The target is a PRD domain-containing protein from Bacillaceae: MKYENLLNQYKSLWQNRQLITDENTPEQVLKMTIQRELLDENAHPRVRKSLYEKFYQAIKRINESTLVAEDKEELISIHIFLMEQLRK

The starting antibody Fv, numbered sequentially along each chain (H: for heavy, L: for light, no prefix for target residues), is: VH: QVQLQESGPGLVKPSETLSLTCTVSGYSIGGKRTWGWIRQPPGKGLEWIGSINHKRTTNYNPSLKTRVTISVDTSKNQFSLKLSSVTAADTAVYYCARLMVFLDGRGSLSSASFEIWGQGTMVTVSS VL: QSALTQPPSASGSPGQSVTISCTGTSSDVGFYNKISWYQQHPGKAPKLMIYELILRPSGVPDRFSGSKSGNTASLTVSGLQAEDEADYYCSSLTSSGVAVFGGGTKLTVL

Predicted structure:
Amino acid sequence: MKYENLLNQYKSLWQNRQLITDENTPEQVLKMTIQRELLDENAHPRVRKSLYEKFYQAIKRINESTLVAEDKEELISIHIFLMEQLRK
Amino acid sequence: QVQLQESGPGLVKPSETLSLTCTVSGYSIGGKRTWGWIRQPPGKGLEWIGSINHKRTTNYNPSLKTRVTISVDTSKNQFSLKLSSVTAADTAVYYCARLMVFLDGRGSLSSASFEIWGQGTMVTVSS
Amino acid sequence: QSALTQPPSASGSPGQSVTISCTGTSSDVGFYNKISWYQQHPGKAPKLMIYELILRPSGVPDRFSGSKSGNTASLTVSGLQAEDEADYYCSSLTSSGVAVFGGGTKLTVL
Repeated sequence: MKYENLLNQYKSLWQNRQLITDENTPEQVLKMTIQRELLDENAHPRVRKSLYEKFYQAIKRINESTLVAEDKEELISIHIFLMEQLRK
Repeated sequence: QVQLQESGPGLVKPSETLSLTCTVSGYSIGGKRTWGWIRQPPGKGLEWIGSINHKRTTNYNPSLKTRVTISVDTSKNQFSLKLSSVTAADTAVYYCARLMVFLDGRGSLSSASFEIWGQGTMVTVSS
Repeated sequence: QSALTQPPSASGSPGQSVTISCTGTSSDVGFYNKISWYQQHPGKAPKLMIYELILRPSGVPDRFSGSKSGNTASLTVSGLQAEDEADYYCSSLTSSGVAVFGGGTKLTVL
């Protein structure tokens, strides 16, 4: 339930992203999608934006959205967590 | 909670067919999931055998492809492995697993991992 | 035969960090592929520790982390504990959609 709501809120902010998944839980889909967005995986490797640029843009988009504060906090927390794993 | 349990004969004669069944509990095998088989010879590493998804698309290890059949029986909530023409080299612990699968934007496999494993069953090929 | 190469062994003392590598071609690890990591204690089934390169399933401690640089993925075990002594396998898809495992790494806790 928590991740189903968060995934729906994420999709509302990233409407033009095609989330093609099969058979996965909302948590798995959400975390996989955020990781791939932070890594700029839809772009060719030679022109990918930096992890830090993608992180800044994602946090800014969430913070500037019309989501309720609890949803913003949870989505931002997930982005921070994944950012910490990815910057290692 | 989802659980997988392998069953089948622990001893198979050379040249015969190894036949194993994985019984799934806590989840309907008719759902949108992918199911697979992995084996591990004694003291050695893991080897993927193959998988079958909800559309009955199979994907087999090329080294085994000519001898492998994986199938699903939704009425029994089971999937199975048949490996024909076995030799001593097929002696291993056999695991069934549920896969966690992600697709790319074109609908092709982007990643697969073995999310839930059975406890394994030893199959010995001996005269 | 594996497209994924792992060191056969690794070791560390309690409380230290140990990194296990998994090296492949760009089609298997470096460019597009996602690595998963499995822990296997003797006589037990493997357990998924990391999927999609960095993500942990529920119940896996945060001292297990994944990373990648070029054609090499790494599993790092920090705060090493005796229970971490096990075999560790990486896995990926090839460009043709075939799953492969690395040869495995025996982690010893000294």

All structures and outcomes here are computed predictions rather than measurements.

Problem: H:E115 hydrogen-bonds to the target's Q28, and L:F31 rests against P45. What does H:E115L + L:F31Y do?

Solution: Predicted stability stays about the same, so the parent sequence, the best design so far, is kept. The leucine only grazes Q28 and the tyrosine has no steady partner. A new salt bridge from H:R33 to E23 may offset the losses.

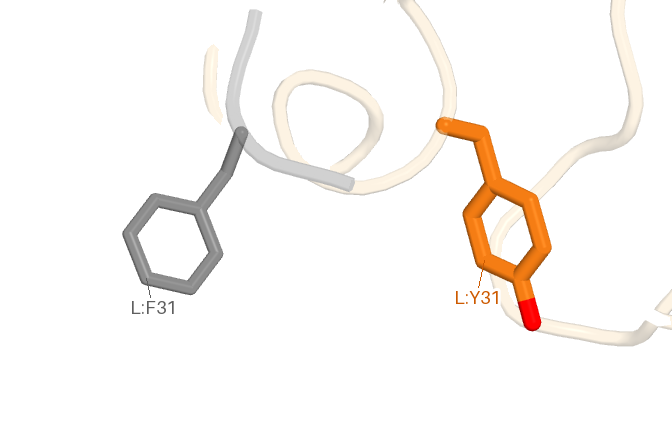
L:F31Y, with the old binder laid onto the new pose, the old side chain gray and the new orange; target residues, blue elsewhere, are too distant to draw. Only one of the repeated predictions is pictured each time, with dashes for its possible hydrogen bonds; only those that persist from model to model count as bonds in the text.

Problem: H:D104 skims I20, while L:E52 touches M32, bonds to Q35 through its backbone and forms a salt bridge with R36. How does H:D104L + L:E52W fare?

Solution: The mutant is predicted to roughly match the parent and is set aside. The leucine meets L19 and R36, and the tryptophan lies against M32 and Q35. Added packing seems to balance lost polar bonds to R36.

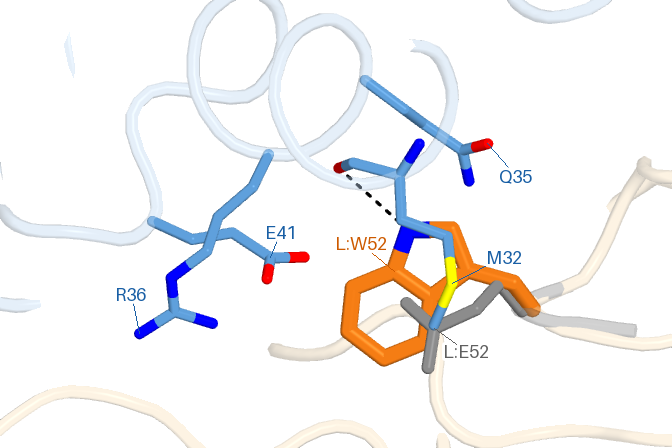
L:E52W beside target M32, Q35, R36 and E41.

Problem: H:L103, in CDR-H3, leans on I20. What happens with H:L103P?

Solution: Little changes in predicted stability, and the parent stays. Proline contacts T21 and its backbone hydrogen-bonds to R36, apparently an even trade for I20.

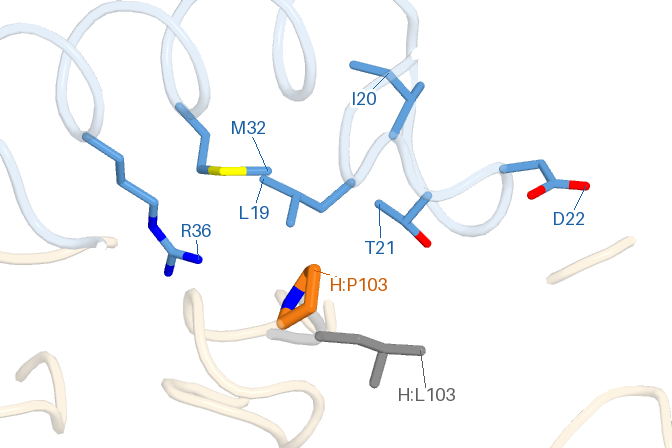
H:L103P near target I20, T21 and R36.

Problem: L:Y32, in CDR-L1, just reaches R48. What if it changes along with the leucine on I20, as H:L103P + L:Y32F?

Solution: The prediction is again about level, so neither change is kept. Proline repeats its contacts and phenylalanine settles on P45, perhaps compensating as L:E52 loses its salt bridge to R36.

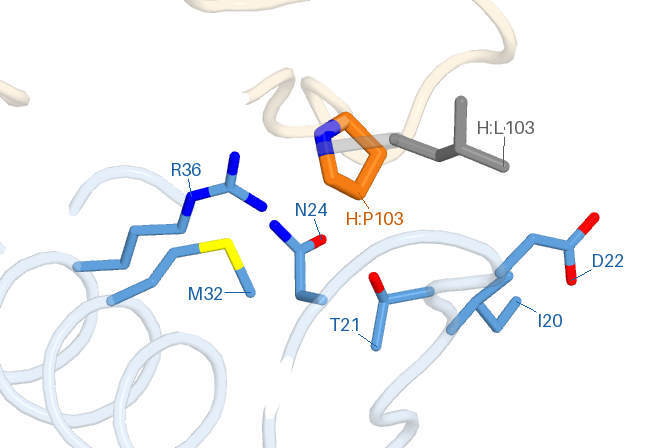
H:L103P in the double mutant, with target I20, T21 and R36.

Problem: H:R33 lies against E23 and bonds to its backbone, while H:S111 brushes R36. What follows from H:R33E + H:S111V?

Solution: The pair is predicted to destabilize the complex and is dropped. No reliable pose emerges, so explanations are tentative: glutamate may repel E23, or valine may fit poorly beside R36.

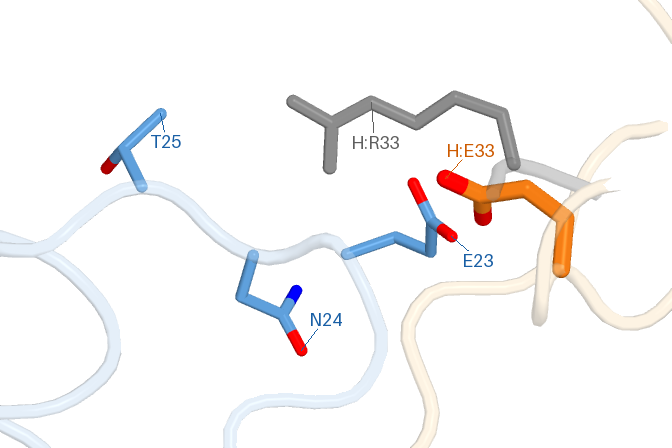
H:R33E with target E23, N24 and T25.

Problem: H:S111 sits at the edge of R36, and L:L55 contacts K31. How about H:S111L + L:L55I?

Solution: This mutant is predicted to destabilize the complex, leaving the parent in place. Its pose is too uncertain to read. Both mutants that enlarge H:S111 fare worse, hinting at limited room, though neither isolates that change.

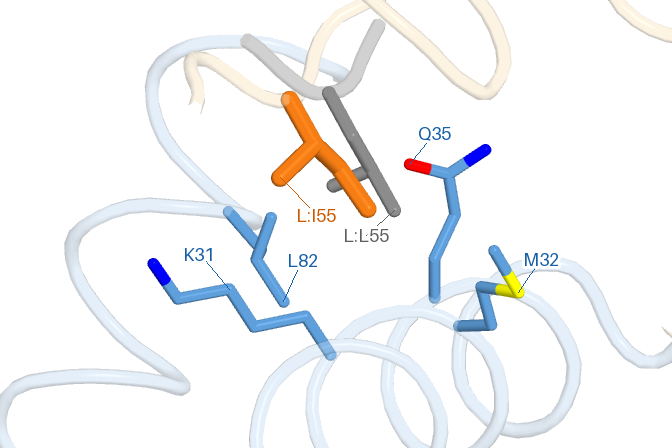
L:L55I among target K31, M32, Q35 and L82.

Problem: L:I54, in CDR-L2, nestles among the helical residues Q35, L82, Q85 and L86. What does L:I54W do there?

Solution: Tryptophan is predicted to destabilize the complex, so isoleucine stays. The model finds no dependable pose, plausibly because the large ring overfills this spot.

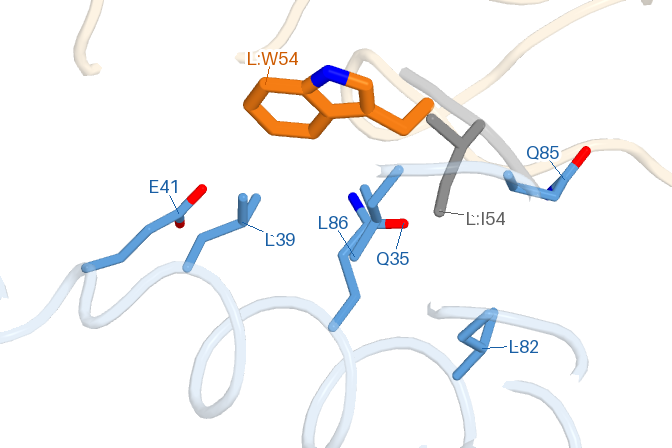
L:I54W with target Q35, L82, Q85 and L86.

Problem: H:G105 lightly touches Q18 and I20, and L:K34 forms a salt bridge with E41. What comes of H:G105R + L:K34R?

Solution: Together they are predicted to stabilize the complex, and the mutant becomes the parent sequence. The contacts do not explain why: H:R105 approaches the similarly charged R17, and L:R34 has no steady partner in this model.

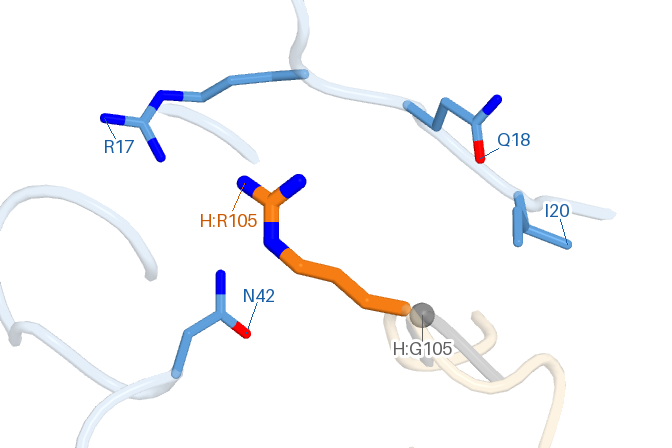
H:G105R near target R17, Q18, I20 and N42.

Problem: H:H54, in CDR-H2, grazes D22, while L:V29 makes no lasting target contact. What is the effect of H:H54Y + L:V29P?

Solution: The mutant is predicted to stabilize the complex, and both changes carry forward. Tyrosine hydrogen-bonds to D22 and lies against E23, whereas proline finds no steady contact. The longer reach of tyrosine is a plausible cause, but proline could also help by shaping CDR-L1.

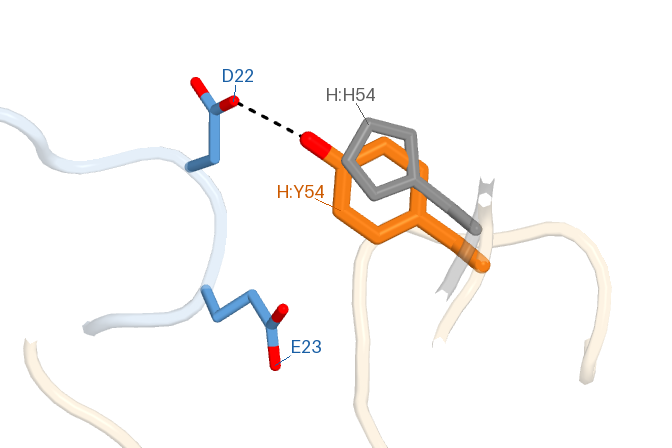
H:H54Y beside target D22 and E23.

Problem: H:R33 still holds E23 through packing and a bond to its backbone. What happens with H:R33S?

Solution: The change is predicted to be roughly neutral and is not kept. Serine only skims D22, but H:Y27 and H:R98 now hydrogen-bond to E23, suggesting that neighbours can cover for the arginine.

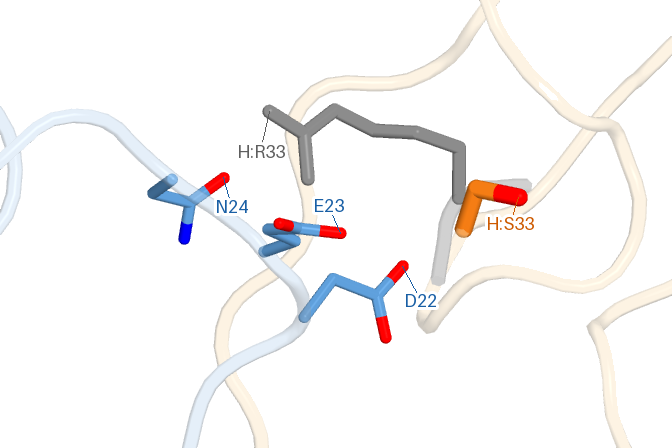
H:R33S with target D22, E23 and N24.

Problem: In the current parent, L:R34 forms a salt bridge with E41 while sitting near the positive R36. How does L:R34M compare?

Solution: Methionine is predicted to destabilize the complex, and arginine remains. The new side chain touches both R36 and E41 but carries no charge. The salt bridge appears to be worth more than relief from repulsion by R36.

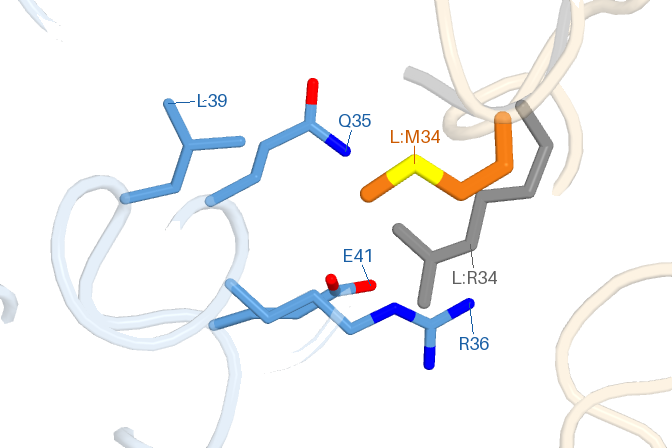
L:R34M among target Q35, R36, L39 and E41.

Problem: L:L55 rests on K31. What does L:L55F bring?

Solution: Predicted stability hardly moves, and the parent stands. Phenylalanine reaches Q35 and L82 as well as K31, but L:I54 loses Q35. The ring may simply redistribute the packing.

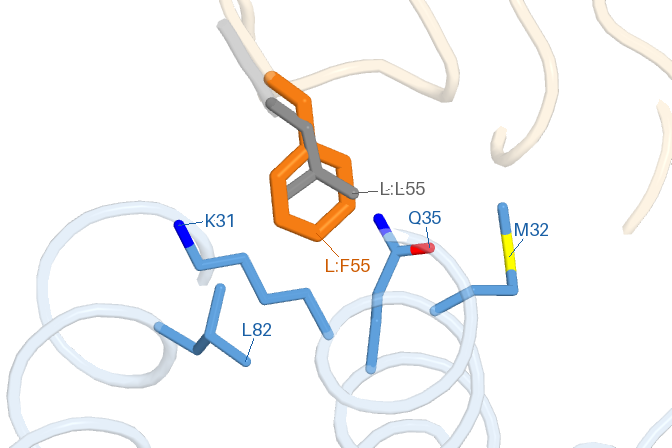
L:L55F with target K31, M32, Q35 and L82.

Problem: H:R105 now brushes Q18, I20 and N42, and L:R34 pairs with E41. What does the reversion H:R105G + L:R34K do?

Solution: Going back is predicted to destabilize the complex, so both arginines stay. Lysine still pairs with E41 and glycine grazes Q18, leaving the difference largely unexplained by contacts.

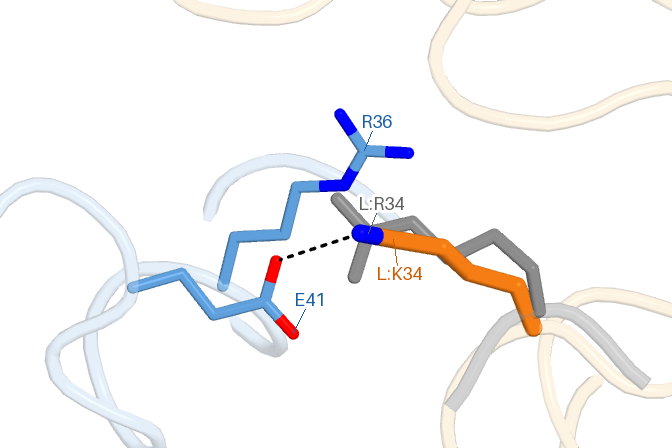
L:R34K beside target R36 and E41.

Problem: L:G30, in CDR-L1, has no steady target partner. What about L:G30D?

Solution: Aspartate is predicted to stabilize the complex and joins the parent sequence. It forms a salt bridge with R48, while neighbouring L:P29 settles on P45. These gains probably outweigh its closeness to the negative E41.

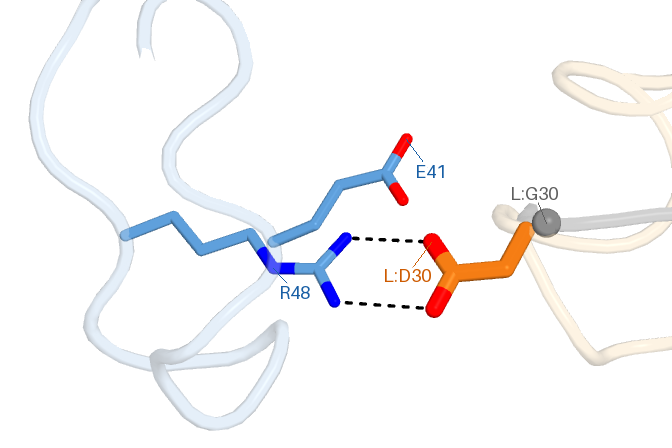
L:G30D with target E41 and R48.

Problem: In this parent, H:R105 lies against R17 despite their shared charge, and L:Y32 has no lasting contact. How does H:R105G + L:Y32L fare?

Solution: No clear shift in stability is predicted, and the parent is retained. Glycine skims I20, and leucine gains no steady partner. This hints that L:R34 is the more useful of the two arginines, although the background and accompanying change differ.

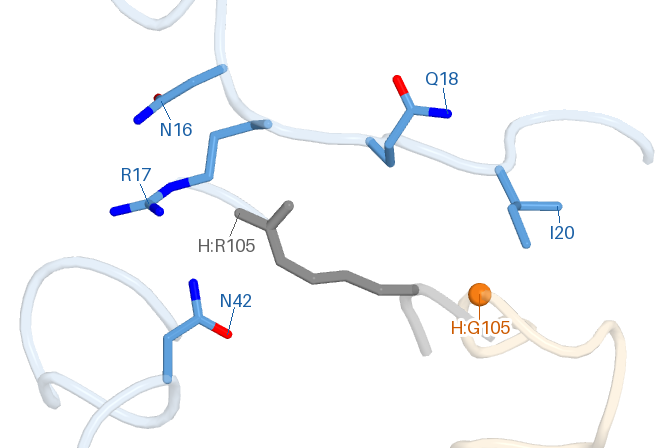
H:R105G near target R17, Q18, I20 and N42.

Problem: H:R33 bonds to the E23 backbone, while L:R34 touches R36 and pairs with E41. What results from H:R33V + L:R34Q?

Solution: The mutant is predicted to destabilize the complex and is discarded. Valine scarcely reaches D22 and E23, glutamine has no steady contact, and H:T34 and H:Y54 lose their hydrogen bonds to the acidic loop. Either change could be responsible, though a cost for losing the E41 salt bridge fits the methionine result.

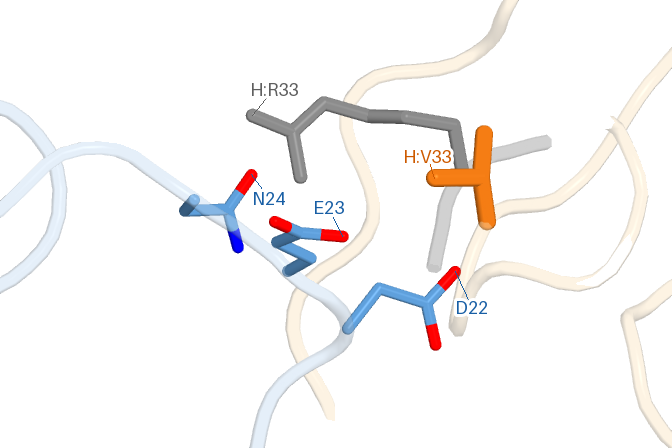
H:R33V with target D22, E23 and N24.

Problem: H:G107 makes no steady target contact, and L:L53 just meets Q35. What does H:G107A + L:L53F do?

Solution: These changes are predicted to destabilize the complex, so neither is adopted. Phenylalanine gains packing against L39 and L86, while alanine finds no partner. The contacts do not account for the result; strain in either loop is possible.

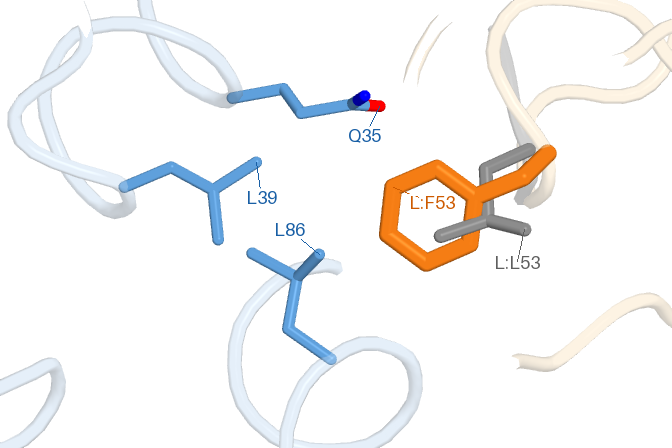
L:L53F among target Q35, L39 and L86.

Problem: H:R33 holds E23, and H:Y54 bonds to D22 while touching both acids. Where does H:R33H + H:Y54H lead?

Solution: The prediction is about even, and the parent stays. H:H33 keeps the arginine's contacts, but H:H54 only grazes E23 and H:T34 loses its bonds there. A new salt bridge from H:K32 to D22 may compensate.

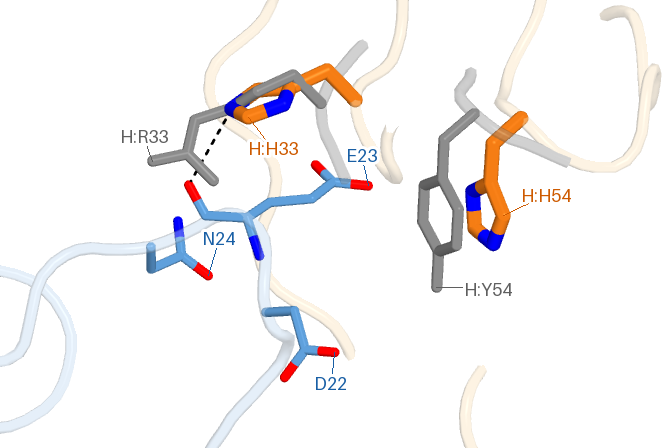
H:R33H + H:Y54H beside target D22, E23 and N24.

The best design overall carries H:H54Y + H:G105R + L:V29P + L:G30D + L:K34R. It is predicted to form a far more stable complex than the starting design, with moderate confidence in the modelled interface.

Its sequence is: VH: QVQLQESGPGLVKPSETLSLTCTVSGYSIGGKRTWGWIRQPPGKGLEWIGSINYKRTTNYNPSLKTRVTISVDTSKNQFSLKLSSVTAADTAVYYCARLMVFLDRRGSLSSASFEIWGQGTMVTVSS VL: QSALTQPPSASGSPGQSVTISCTGTSSDPDFYNRISWYQQHPGKAPKLMIYELILRPSGVPDRFSGSKSGNTASLTVSGLQAEDEADYYCSSLTSSGVAVFGGGTKLTVL

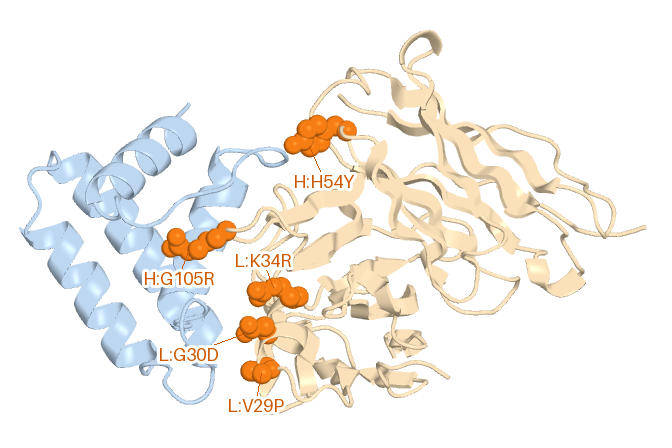
The final complex, with the target pale blue, the binder pale orange and side chains that differ from the start as orange spheres.

Against this target, the predictions favor complementary charges in CDR-L1: aspartate at L:30 for R48 and arginine at L:34 for E41. At the acidic D22 and E23 loop, they favor hydrogen-bond donors such as H:R33, H:T34 and H:Y54, with some freedom over which residue supplies the bonds.

On the helices, the favored design places hydrophobic H:M100 and H:F102 over the Q28 and M32 patch, compact L:I54 against Q35, Q85 and L86, and L:L55 on K31. Acidic L:E52 and the small, polar H:S110 and H:S111 engage R36.

The predictions argue against tryptophan at L:54 and a neutral side chain at L:34 and, less certainly, against an acid at H:33 or a larger hydrophobic residue at H:111. Extra aromatic bulk in CDR-L2 brings no predicted gain in any mutant tried, even when it adds contacts.